Designing a Minibinder Against a DUF2384 Protein

The surface this binder covers, on a DUF2384 domain-containing protein from Gammaproteobacteria, consists of helices and an exposed loop, with greasy side chains set among charged ones. All structures and binding changes here are computed, and none has been checked by measurement.

Target: MENIVGNHDTARVLRQAREVWESQVAAEEWLHSPVLALGGKSPIELLNTTEGRCRVSEVLRKIEAGDFS

Starting binder: SNEVVDELINILNNADDLDDDETKDKIFEVLRKSAGESDIELAEYLEEQRKKGSARSVLRSFITYLAFDEDYGEYASELKRYFRSFRRRRRRR

Structure prediction before any mutation:
Amino acid sequence: MENIVGNHDTARVLRQAREVWESQVAAEEWLHSPVLALGGKSPIELLNTTEGRCRVSEVLRKIEAGDFS
Amino acid sequence: SNEVVDELINILNNADDLDDDETKDKIFEVLRKSAGESDIELAEYLEEQRKKGSARSVLRSFITYLAFDEDYGEYASELKRYFRSFRRRRRRR
Repeated sequence: MENIVGNHDTARVLRQAREVWESQVAAEEWLHSPVLALGGKSPIELLNTTEGRCRVSEVLRKIEAGDFS
Repeated sequence: SNEVVDELINILNNADDLDDDETKDKIFEVLRKSAGESDIELAEYLEEQRKKGSARSVLRSFITYLAFDEDYGEYASELKRYFRSFRRRRRRR
């Protein structure tokens, strides 16, 4: 099942990743790297569903802001 | 654990370049210690990431790992702040 890459919601998450890592190259490396907590999936694989995009965005927020709520 | 994060921050504060062999070895030694002998999945993950040859990439992956951990999410943000500060001092080669 293939979602449209580059729609507004996906593009927003990709931009967020670039802002967090302060480099397009670093963001791309992170997005394509297997993540153990995601069961070995890369963040880019999660961007094809609304739930996956929300989870990736939440992780990026936690990394950047140090959410202490 | 927070001891691992503290050791990583210390390495970042003292390093001139994350890509030199000595700094990479120190980083991997600390990360390998966090896996111990009982977390084989984490150890295999770290070894696979080491093959990529970039301490920066491995640190980003580890920060992400901590952010998914229920107990250590705040340490992910702390480590990222130190990593970000270091990059500003060393960026632009």

Each step mutates the best design so far and is compared with it. Residues belong to the binder unless marked as the target's.

Problem: If R60F+A67I went into the binder, would the predicted complex be more or less stable?

Solution: Less stable. In helix 4, R60 forms a salt bridge with target E29 and A67 touches target I63. The variant cannot be placed reliably, perhaps because one or both replacements fit poorly.

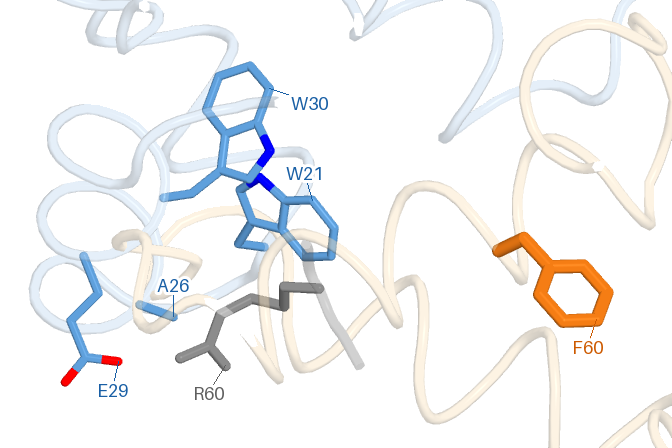
R60F on the earlier pose near target W21, E29 and W30, with the old side chain gray, the new orange and target residues blue. The close-ups each come from a single predicted structure, whose polar contacts are dashed; some don't hold up in repeat predictions, and the text doesn't count them.

Problem: How does G73Q change predicted affinity?

Solution: It raises it, and Q73 is kept. The helix 5 glycine has no steady contact, while glutamine grazes target K62, A65 and G66. The benefit may be indirect: glutamine favors a helix more than glycine does, and S77 gains a hydrogen bond to target D67.

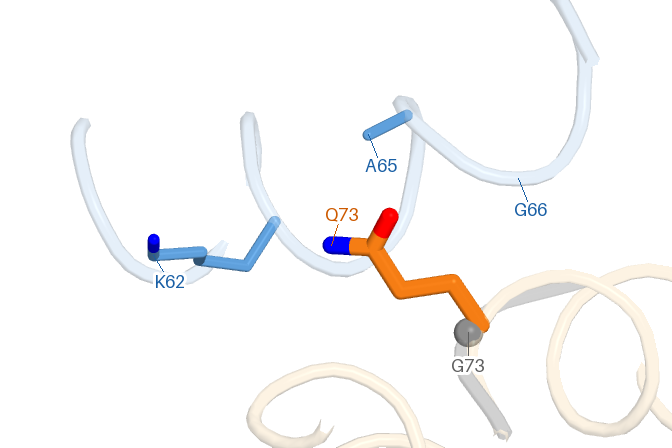
G73Q beside target K62, A65 and G66, with the old binder laid onto the new pose.

Problem: Is E74D+K80I expected to help, hurt or be neutral?

Solution: It hurts badly, leaving no dependable pose. In helix 5, E74 touches target S69, while K80 pairs with target D67 and hydrogen-bonds to the target V20 backbone. Isoleucine can do neither, a plausible cause, though E74D may contribute.

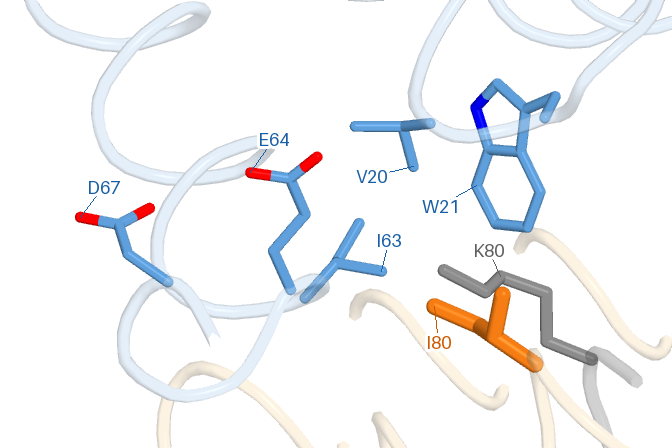
K80I near target V20, W21 and D67.

Problem: Is the Y45F+Q73G variant predicted to hold the target as well as before?

Solution: No, far less well, and its placement is uncertain. Y45 in helix 3 loses the hydroxyl that bonds to the target P34 backbone, and the helpful Q73 is undone. Either could be responsible.

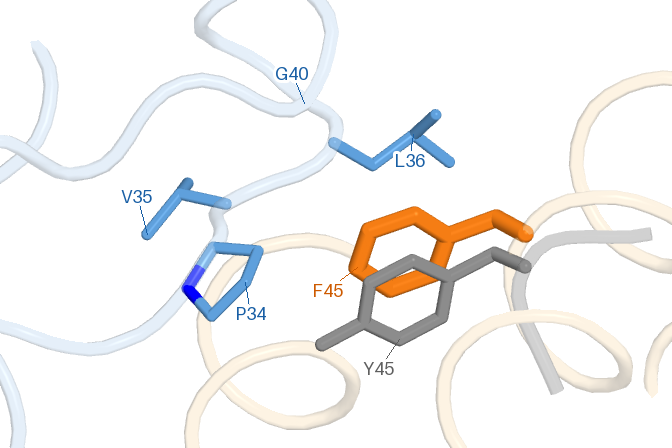
Y45F beside target P34, V35 and L36.

Problem: Is the binder predicted to bind better with Y45F+R60M?

Solution: Yes, far better, and both mutations are kept. F45 still rests on target P34 and L36. M60 gives up the salt bridge but still lies against target W21, A26, E29 and W30, a largely greasy patch that may suit a flexible, nonpolar chain. S61 also gains a hydrogen bond to the target P34 backbone, which Y45 has released.

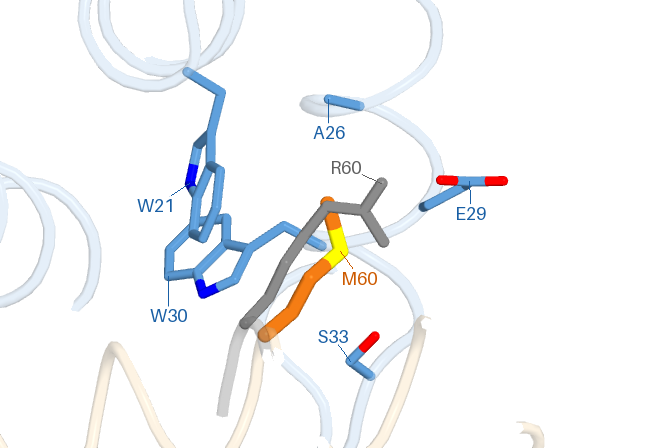
R60M among target W21, A26, E29 and W30.

Problem: What does F45Y+R56M do to the modelled strength of the complex?

Solution: It weakens it greatly. Tyrosine recovers its bond to target P34, but helix 4 loses the salt bridge from R56 to target E29. That charge pair may matter with R60 gone, although the two mutations cannot be separated.

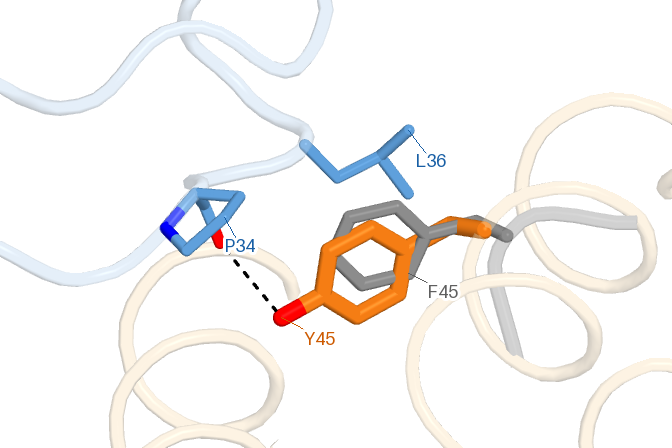
F45Y against target P34 and L36.

Problem: Would K80R+R84I make the computed complex more or less stable?

Solution: More stable, so both are carried forward. R80 retains lysine's polar bonds and adds packing against target V20. I84, also in helix 5, trades a salt bridge with target E22 for contact with target W21, while R87 and R88 pick up target E29 and E22. Fuller burial of that tryptophan may explain the gain.

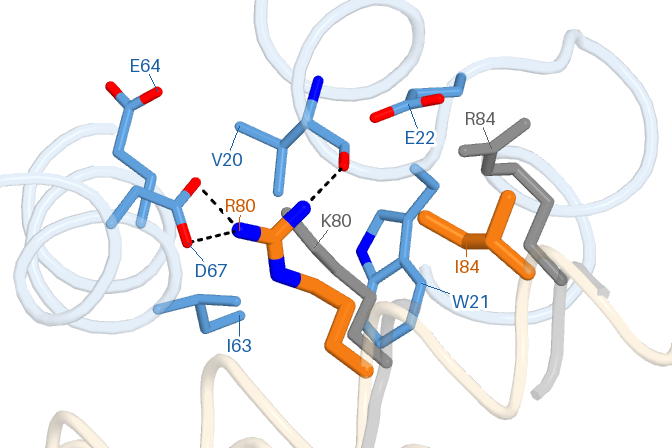
K80R+R84I around target V20, W21, E22 and D67.

Problem: How does E7K+F68Q affect expected affinity?

Solution: It stays about the same, and neither is adopted. Position 7 in helix 1 has no steady target contact either way. In helix 4, Q68 meets target A37, V59 and K62 just as F68 does, suggesting that a ring is optional.

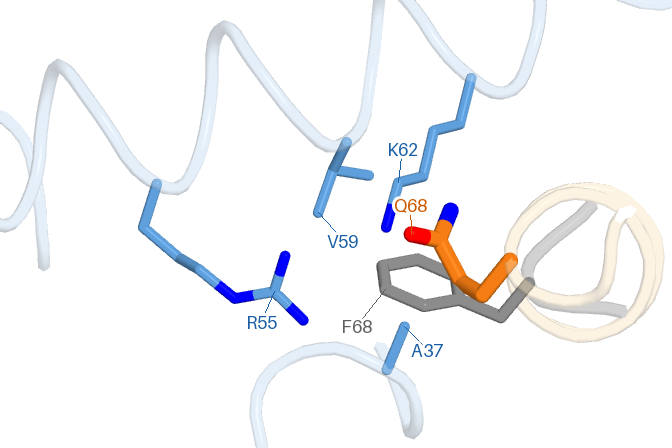
F68Q near target A37, V59 and K62.

Problem: Rate the predicted effect of S61A: helps, hurts or neutral?

Solution: It hurts. This helix 4 serine hydrogen-bonds to the target P34 backbone, whereas alanine only brushes that residue. S57 also loses its bond to target S33, so these hydroxyls probably anchor the loop.

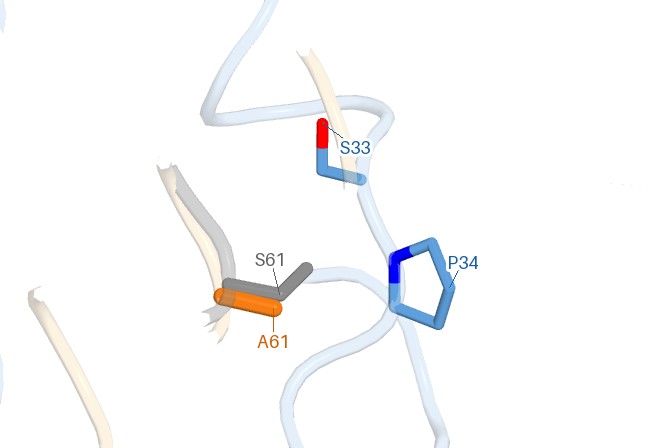
S61A beside target S33 and P34.

Problem: With Q49D+T64L, is the binder expected to hold on as well?

Solution: No, much less well, with no trustworthy pose. Q49 in helix 3 touches target P34. T64 in helix 4 hydrogen-bonds to target W30 while nestling against target V35 and I63. Leucine cannot make that bond and may crowd the spot, but the new charge at 49 is also suspect.

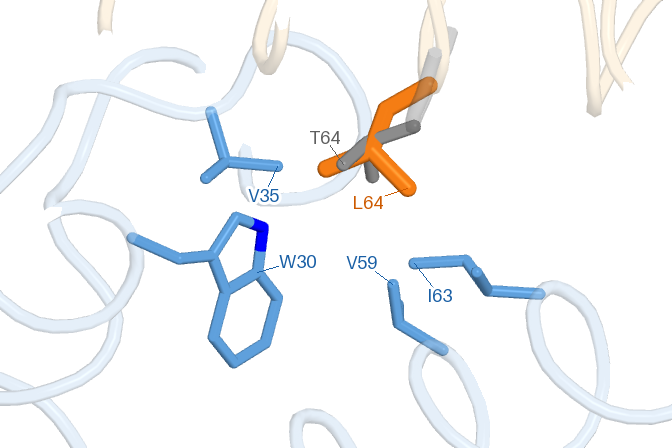
T64L among target W30, V35, V59 and I63.

Problem: Does R87K+R88G improve predicted binding?

Solution: No, it is about the same, and the arginines stay. These helix 5 positions lose their salt bridges to target E29 and E22. Such pairs are probably worth little when exposed to water.

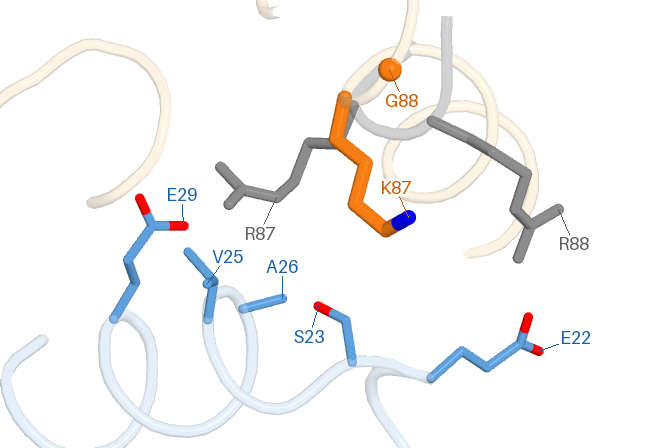
R87K+R88G near target E22, A26 and E29.

Problem: What is I63Y+R88M expected to do to the strength of the complex?

Solution: Weaken it severely, with no clear pose remaining. I63 in helix 4 leans on target W21, and R88 pairs with target E22. Since the previous step removes R88 at little cost, the bulky tyrosine is the likelier cause.

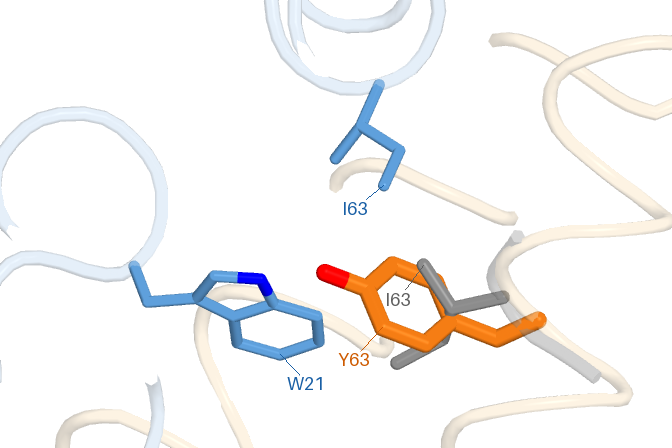
I63Y beside target W21 and I63.

Problem: With D39K, is the modelled complex more or less stable?

Solution: About equally stable, so D39 stays. This loop position has no steady target contact with either charge, which probably explains the indifference.

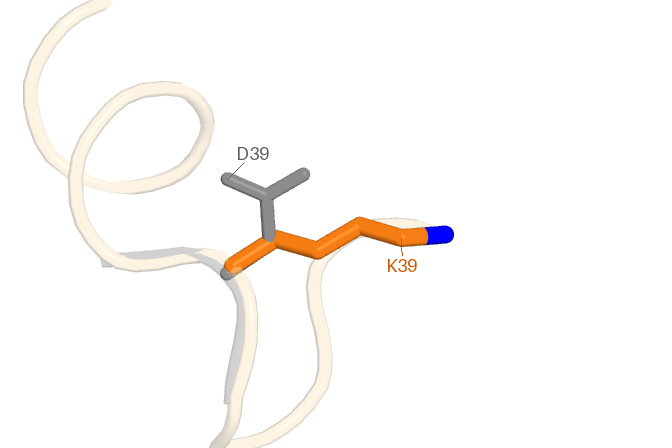
D39K, with no target residue close enough to be drawn.

Problem: How does E41D+F45Y change computed affinity?

Solution: It lowers it. In helix 3, the shorter D41 hardly reaches target L36, and Y45 regains its backbone bond but loses contact with target V35. Both returns to tyrosine fare poorly, though neither tests it alone.

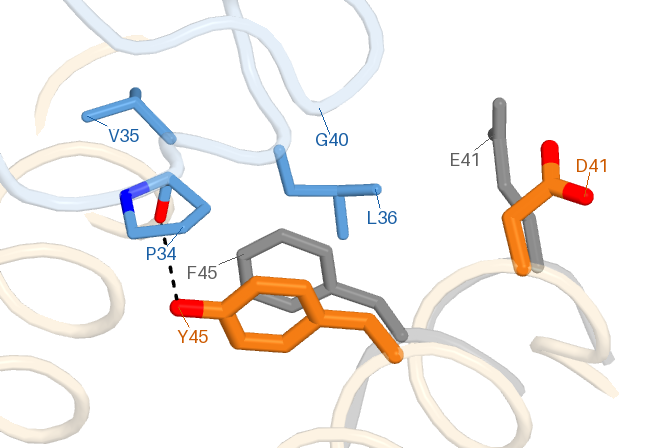
E41D+F45Y near target P34, V35 and L36.

Problem: Is Y65I predicted to help, hurt or be neutral?

Solution: It hurts. Both side chains reach from helix 4 to target L36, so the contacts do not explain the loss. A broad ring may simply cover the leucine better.

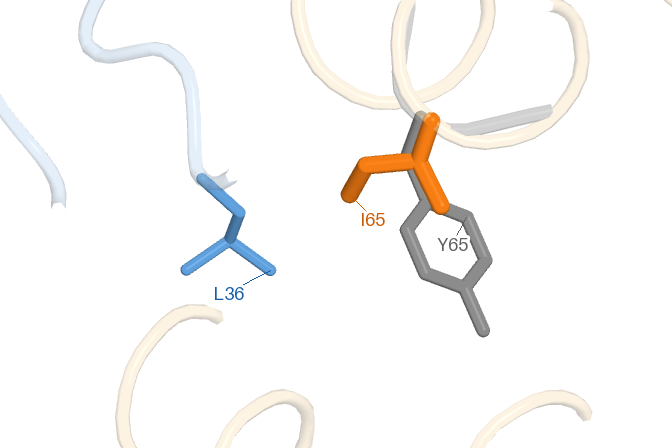
Y65I against target L36.

Problem: Should the F45I+S57A variant hold the target as well, by prediction?

Solution: No, far less well. I45 keeps target P34 and L36 but misses target V35, while A57 in helix 4 cannot hydrogen-bond to target S33. Both changes plausibly loosen the grip on the loop.

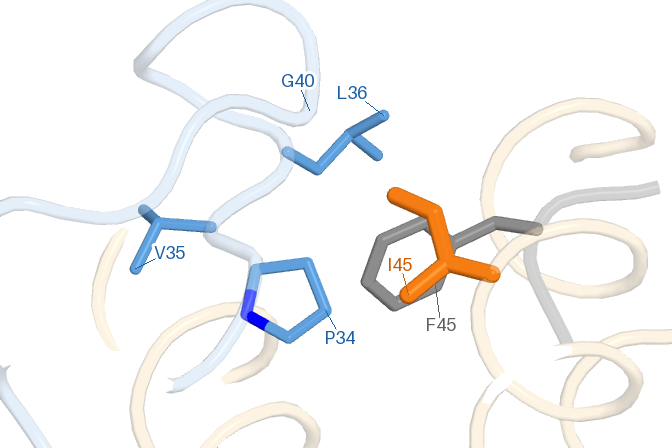
F45I near target P34, V35 and L36.

Problem: Is binding expected to be better with A67V?

Solution: No, worse. Valine touches target K62 and I63 just as alanine does. Space may be tight, or branching may strain helix 4, and either would fit the earlier result with A67I.

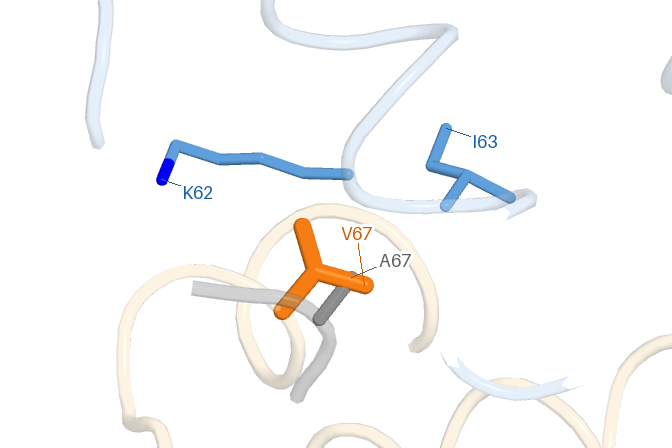
A67V beside target K62 and I63.

Problem: What does F45Q+R80Y do to the predicted strength of the complex?

Solution: It weakens it sharply. Q45 bonds to the target L36 backbone but loses packing with target P34 and V35. Y80 keeps the bond to target V20 but forfeits the salt bridge to target D67, which S77 also releases. Either loss could matter.

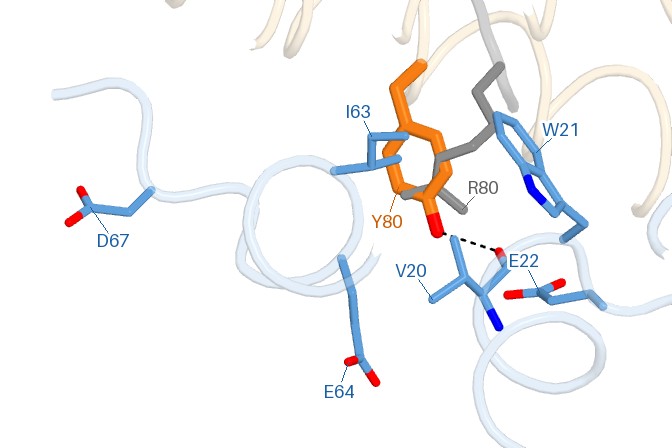
R80Y among target V20, W21, I63 and D67.

The best design overall carries Y45F+R60M+G73Q+K80R+R84I. It has a confidently modelled interface and is predicted to bind far better than the start.

Final binder: SNEVVDELINILNNADDLDDDETKDKIFEVLRKSAGESDIELAEFLEEQRKKGSARSVLMSFITYLAFDEDYQEYASELRRYFISFRRRRRRR

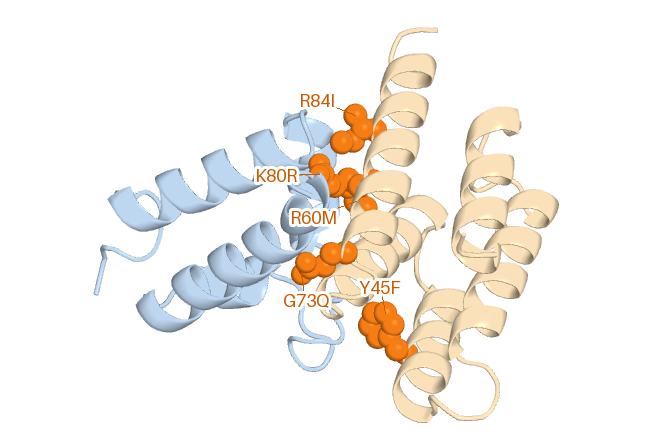
The whole final complex, with the target pale blue, the binder pale orange and side chains that differ from the start as orange spheres.

The predictions favor nonpolar cover around target W21, from M60, I63 and I84, and rings against the target P34 to L36 loop, from F45 and Y65. They favor small hydroxyl side chains at 57, 61 and 64, bonding to target S33, P34 and W30. Positive charges appear useful at 80, facing target D67, and possibly at 56, facing target E29. Glutamine is preferred to glycine at 73. Support for S61, Y65, A67 and Q73 comes from single mutations, while the rest is inferred from pairs.

The predictions argue against enlarging A67 and, less certainly, against bulk at 63 or 64 and loss of the charge at 80. Positions 7, 39, 68, 87 and 88 appear tolerant of the changes tried.